# Fitting a minibinder to a mixed acidic and nonpolar site on a PIN domain

A surface that mixes leucine, valine and methionine with acidic side chains poses a chemical problem: a binder must cover the nonpolar groups without stripping water from charges that it cannot pair. The target here, a PIN domain-containing protein from Rickettsiales, presents such a surface. All structures and changes in binding described below are computed predictions rather than measurements.

Target sequence: MMEDNKNIILDASALIALLGDEKGCEVVEDLLPYAIMSSVNIAEVARFLVSASAMEIDKIQEVIDHLVPSTVPFDNKYAYITANMLSQTKALGLSLGDRACLALAIITGYPVYTADKIWEKLEIENLKVHLIR

Starting 85-residue minibinder: MTKLEYAKKLLRRYFPNLTPRTIDVLAKIVLNVLKKHPNISVKDIVLYMISGGLLRGLTDEEFKEKIKEARKKYGGIFSDFEEEE

Each trial alters the template, the best design so far, and its changes carry forward only if it ranks better. Target residues are always identified as such; all others belong to the binder.

## Helix 2 and the neighbouring loops

Trial 1, L18->M + R21->S, is predicted to bind far more weakly than the template. In the template, loop residue L18 rests against target M55 and V63, while R21 of helix 2 lies along target L18 and C25 and forms salt bridges with target D21 and E29. The variant has no reliable placement. Serine lacks arginine's reach and charge, a likely cost, although the methionine may also contribute.

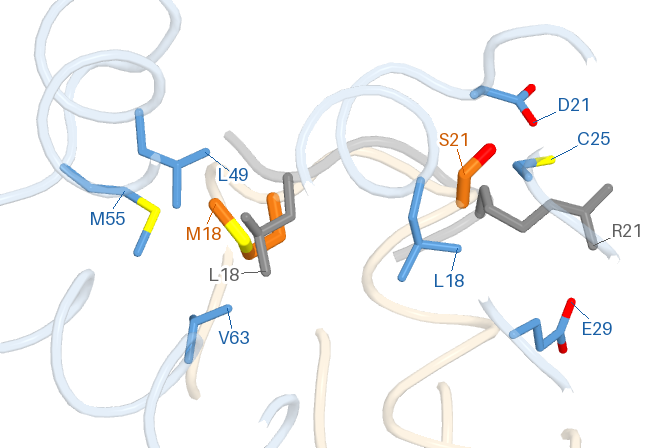
R21->S and L18->M near target D21, E29, M55 and V63, with old side chains in gray, new ones in orange and target residues in blue. Here and below, any dashes link polar atoms that lie close in one sampled model; only those that persist from model to model count as bonds in the text.

Trial 2, Y14->F + F15->S + V25->L + I29->F, ranks far worse. Y14 originally hydrogen-bonds to target E62, F15 covers target V63, and V25 meets target E29 and L67, with I29 at the margin. The new arrangement is uncertain, but losing both the Y14 hydroxyl and the F15 ring plausibly undermines this side of the interface.

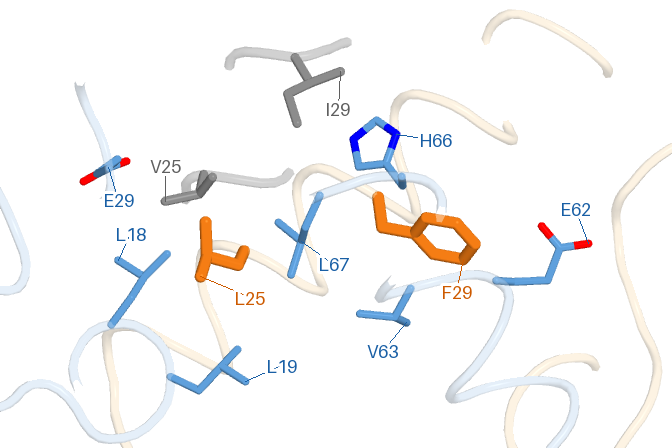
V25->L and I29->F beside target E29, H66 and L67.

In trial 3, T19->A + L55->T, the predicted effect is negative. Alanine gives up the T19 hydrogen bond to the backbone of target L19, and threonine loses the L55 contact with target H66. I29 gains a contact with target L67 and D24 no longer sits close to the like charge of target E29, but these apparently do not compensate.

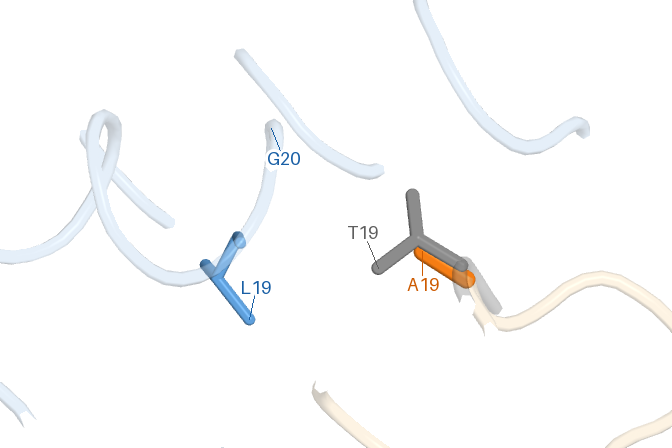
T19->A next to target L19 and G20.

Trial 4, M49->Y + R56->I, scores far below the template. M49 of helix 3 lies against target H66 beforehand, whereas R56 only grazes target P69. A rigid ring may fit poorly in place of flexible methionine, though no dependable complex is available to show it.

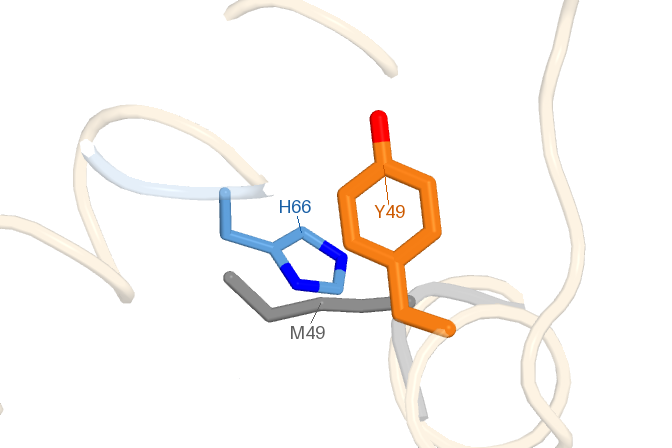
M49->Y with target H66.

Trial 5, L18->R + T22->V + K28->E + M49->Q, is predicted to bind much more weakly. Its geometry is unresolved, but the template suggests electrostatic costs. Arginine brings charge to nonpolar target M55 and V63, and glutamate replaces the lysine that pairs with target E29. The T22 hydrogen bond to target L19 and the M49 contact with target H66 are also at stake.

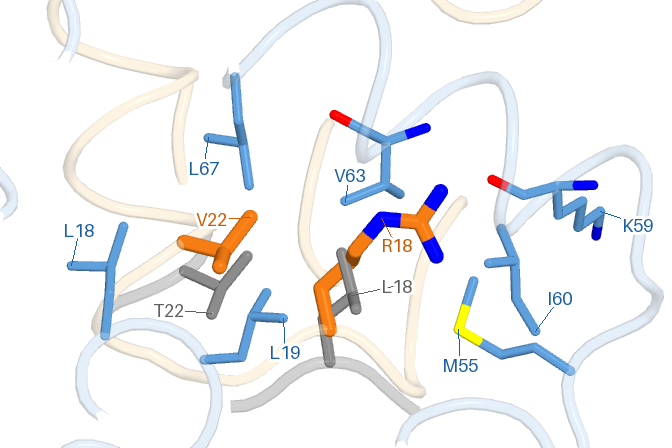
L18->R and T22->V, laid onto the earlier design's pose, near target L19, M55 and V63.

Trial 6, T19->S + R21->H, ranks worse. Serine preserves the hydrogen bond to the backbone of target L19. Histidine still touches target C25 but forms no salt bridge with target D21 or E29, so its shorter, mostly neutral side chain is the likelier cause.

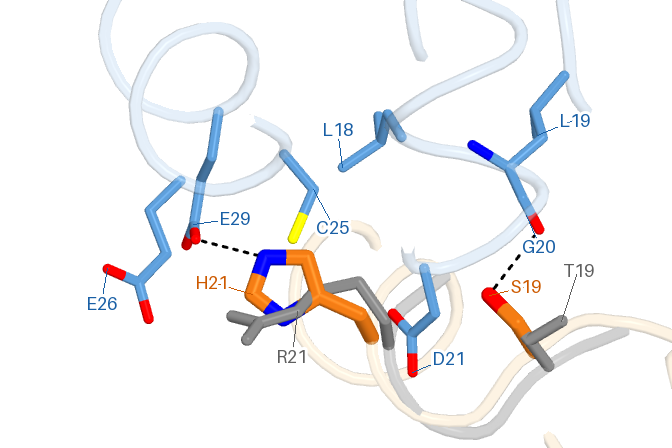
R21->H and T19->S among target L19, D21, C25 and E29.

## The end of helix 1 and the approach to helix 2

For trial 7, F15->D + T22->F, the predicted effect is strongly negative. Aspartate replaces the ring covering target V63, and phenylalanine replaces a small residue bonded to the backbone of target L19. The variant cannot be placed with confidence; a poorly solvated charge and crowding are both possible reasons.

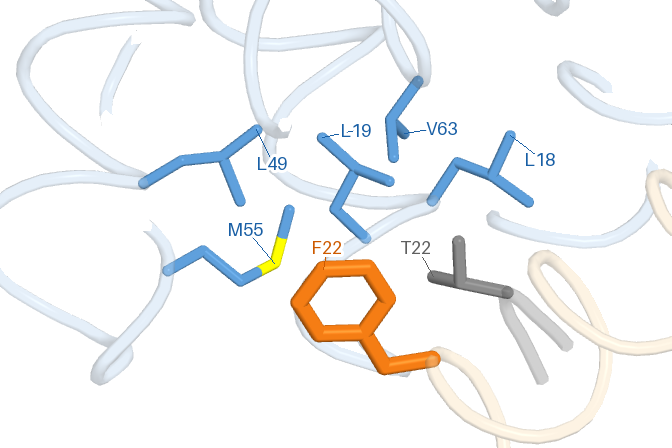
T22->F near target L18, L19, M55 and V63.

Trial 8, F15->E + D24->M, also scores far below the template. Removing D24 should ease repulsion from target E29, yet no credible binding mode emerges. Any benefit is probably outweighed by exchanging the F15 contact with target V63 for an acid near target E62.

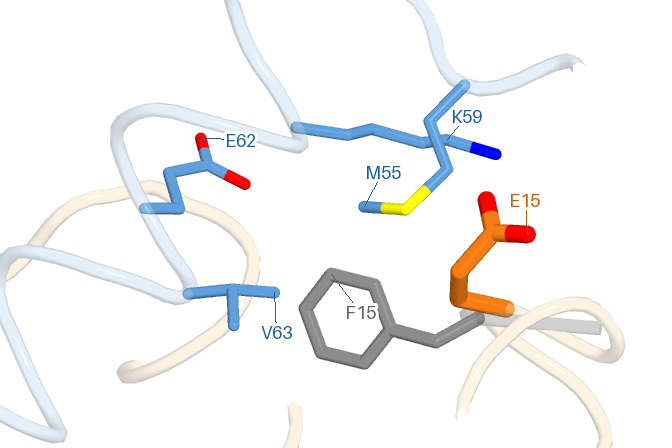
F15->E facing target M55, K59, E62 and V63.

Trial 9, Y14->W + N17->Q, is predicted to bind more tightly and becomes the template. Tryptophan retains tyrosine's interactions, lying against target K59, bonding to it through the backbone, and hydrogen-bonding to target E62. Glutamine trades a hydrogen bond to the backbone of target S53 for contact with target M55. F15 now also meets target E62, and R56 settles against target P69. Broader packing may explain the gain, but neither change is tested alone.

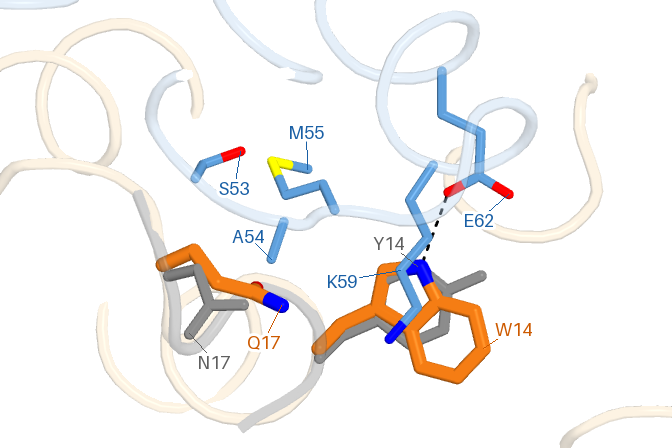
Y14->W and N17->Q alongside target S53, M55, K59 and E62.

Trial 10, F15->S + T19->I + K28->E + M49->Q, ranks far worse than this new template. Beforehand, F15 spans target K59, E62 and V63, T19 touches target G20, K28 pairs with target E29, and M49 meets target H66. With no trustworthy model of the variant complex, the lost ring and the reversed charge are only suspects.

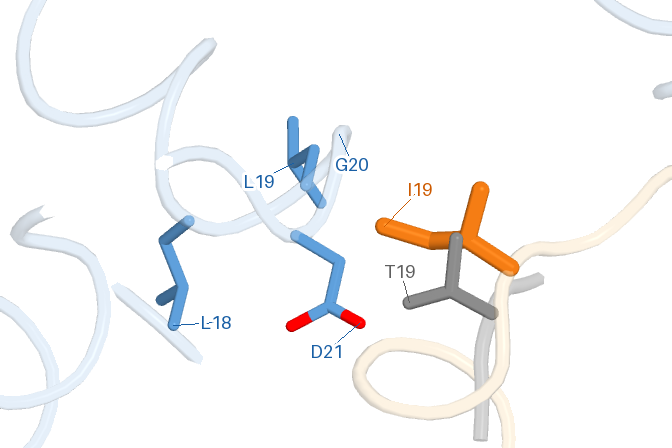
T19->I beside target L18, L19, G20 and D21.

Trial 11, P20->E + T22->V, leaves predicted binding about the same, and the template stands. Neither residue at position 20 engages the target steadily. T22 by now only brushes the surface, whereas valine sits against target L19, and F15 gains contact with target M55. These added contacts bring no evident net benefit.

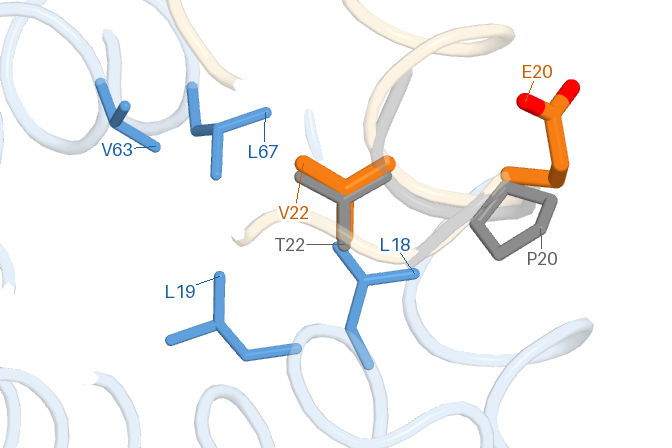
T22->V and P20->E with target L18, L19, V63 and L67.

Trial 12, F15->D + R21->Q + L26->M + L54->Y, is predicted to bind far more weakly. It removes both the ring over target V63 and the charge that pairs with target D21 and E29, which could account for the lack of a well-defined complex. The effects of replacing L26, against target L67, and L54, at the edge of target H66, cannot be separated from these losses.

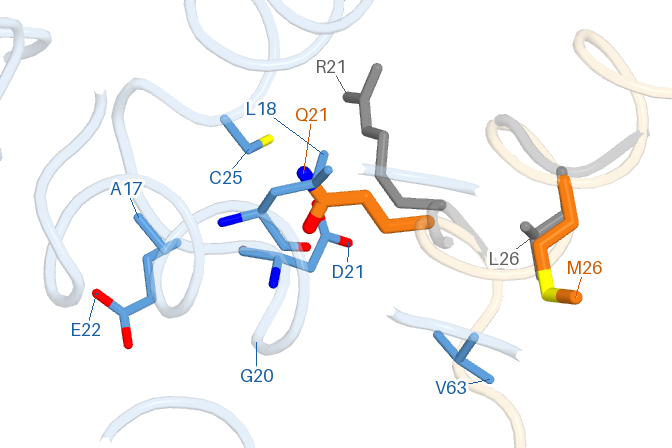
R21->Q and L26->M, superimposed on the earlier design's pose, with target L18, D21, C25 and V63.

In trial 13, R21->D + V25->A, the predicted effect is large and negative. Aspartate would face target D21 and E29 with a like charge, and alanine offers less surface than valine to target E29 and L67. Both readings rest on the template, because the variant's position is uncertain.

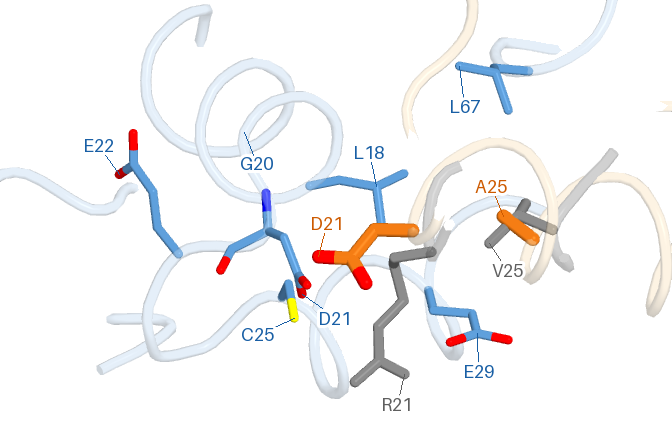
R21->D and V25->A, overlaid on the earlier design's pose, near target D21, E29 and L67.

Trial 14, W14->Y + L18->Y, scores far below the template. No convincing complex is obtained. Tyrosine at position 14 already engages target K59 and E62 in the starting design, so suspicion falls on position 18, where a larger, hydroxyl-bearing ring may not fit leucine's place against target M55 and V63.

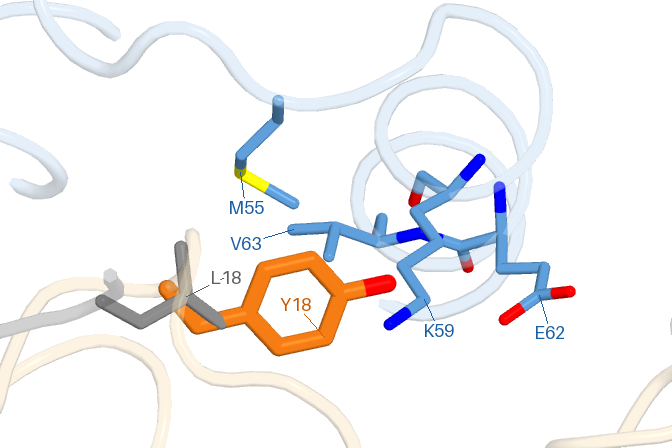
L18->Y, laid onto the earlier design's pose, beside target M55, K59 and V63.

## Helices 2 and 3 against the target's helices

Trial 15, V25->I + I40->Y + I50->V + L54->K, ranks better, and all four changes enter the template. Isoleucine keeps valine's contacts with target E29 and L67 and extends to target L18 and L32. Positions 40, 50 and 54 have little or no target contact before or after. Q17 gains contact with target S53, while K28 loses its salt bridge to target E29. Fuller nonpolar packing at position 25 is the most plausible explanation, though it is not isolated.

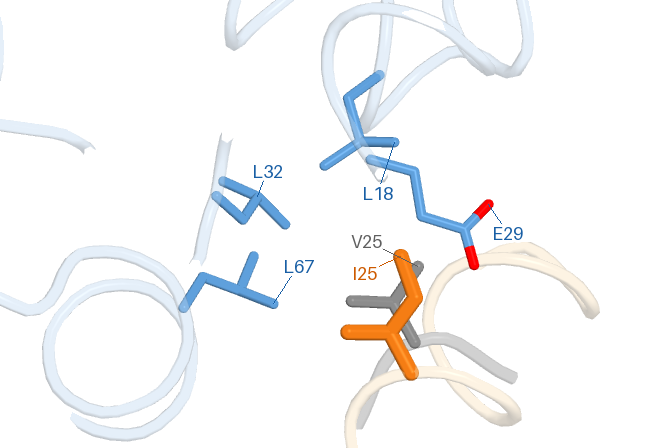
V25->I among target L18, E29, L32 and L67.

Trial 16, Q17->M + L18->M + I25->V + I29->H, is predicted to bind much more weakly. It shortens the side chain reaching target L18 and L32, alters both Q17 and L18 beside target M55, and adds polarity near target H66. The variant has no dependable orientation, so the cause remains open.

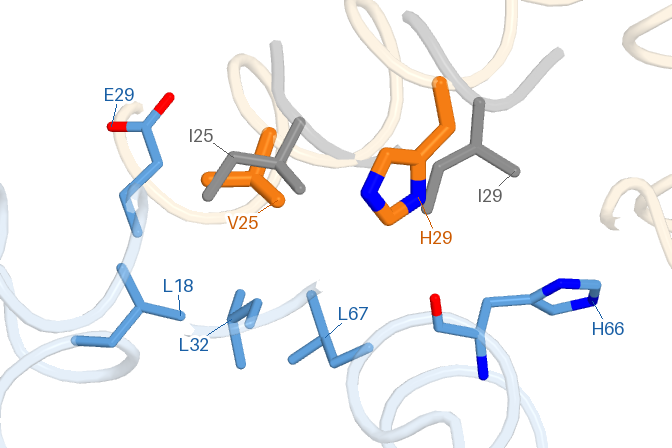
I25->V and I29->H near target L18, L32, H66 and L67.

Trial 17, I25->H + V50->K, ranks far worse. Histidine hydrogen-bonds to target E29 and still touches target L32, and lysine turns a glancing contact with target E62 into a salt bridge. However, position 25 loses target L18 and L67, and F15 loses target K59. New polar pairs, which compete with water, appear to be a poor exchange for this packing.

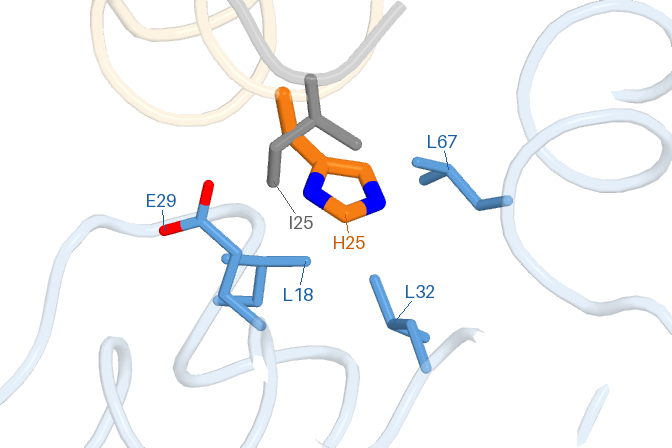
I25->H with target L18, E29, L32 and L67.

## The first loop and the start of helix 2

Trial 18, F15->Y + T22->V, scores above the template and replaces it. Tyrosine keeps a ring against target K59 and V63 and adds a hydrogen bond to target E62. Valine turns threonine's marginal contact with target L19 into a steady one. Since T22->V brings no gain alongside P20->E in trial 11, the tyrosine may matter more, although the backgrounds differ.

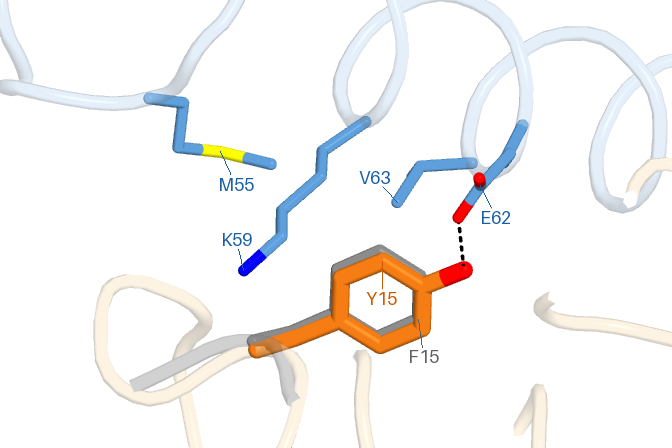
F15->Y facing target M55, K59, E62 and V63.

For trial 19, Q17->W + R21->K, the predicted effect is negative. Tryptophan keeps contact with target M55 and exchanges target S53 for target A54 and K59. Lysine pairs with target E29 but loses arginine's salt bridge to target D21 and its contact with target C25. Backbone hydrogen bonds from W14 to target K59 and from G53 to target H66 also disappear, although M49 gains one to target H66. Either lysine's narrower charged tip or a shift caused by the bulky ring could be responsible.

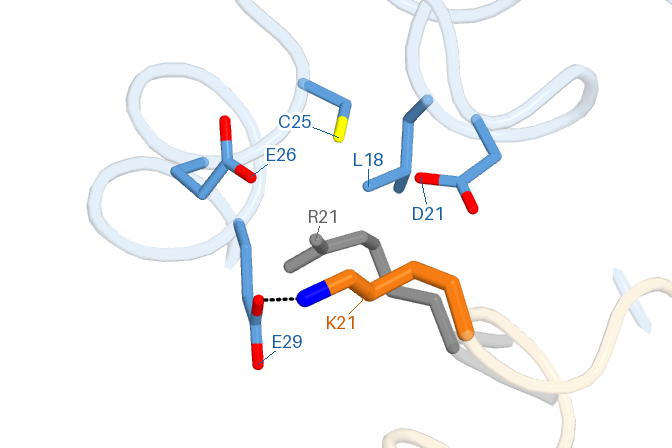
R21->K near target D21, C25 and E29.

## The assembled interface

The best design is that of trial 18, which ranks far better than the start and has a confidently predicted interface. It carries Y14->W + F15->Y + N17->Q + T22->V + V25->I + I40->Y + I50->V + L54->K.

Final sequence: MTKLEYAKKLLRRWYPQLTPRVIDILAKIVLNVLKKHPNYSVKDIVLYMVSGGKLRGLTDEEFKEKIKEARKKYGGIFSDFEEEE

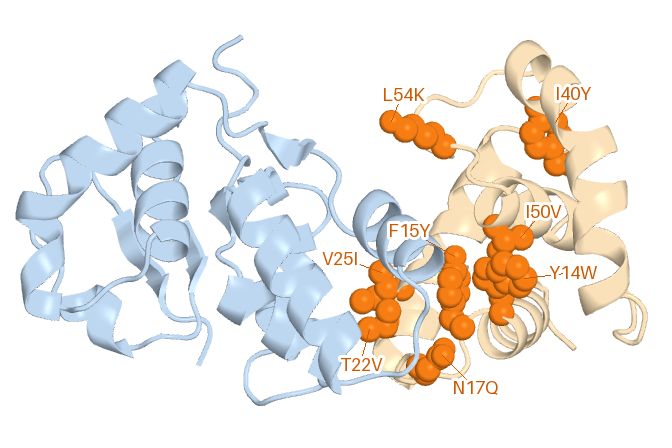
The whole final complex, with the target in pale blue, the binder in pale orange and side chains that differ from the start as orange spheres.

The predictions favor a close-fitting nonpolar centre bordered by partners for the target's acids, although each positional preference is inferred from combined changes. Aromatic residues that also donate hydrogen bonds, W14 and Y15, suit the patch formed by target K59, E62 and V63. Q17 and L18 cover target M55, V22 meets target L19, and L26 meets target L67. Position 25 is best served by isoleucine, which reaches target L18, L32 and L67. Position 21 favors arginine, which bridges target D21 and E29 together, whereas the K28 salt bridge appears dispensable. M49, L55 and the backbone of G53 hold the edge at target H66.

The predictions disfavor designs with small or acidic residues at position 15, replacements for L18, R21 or M49, a bulky ring at position 22, or a small or polar residue at position 25. At this site, they favor an added polar contact when the nonpolar packing around it is preserved.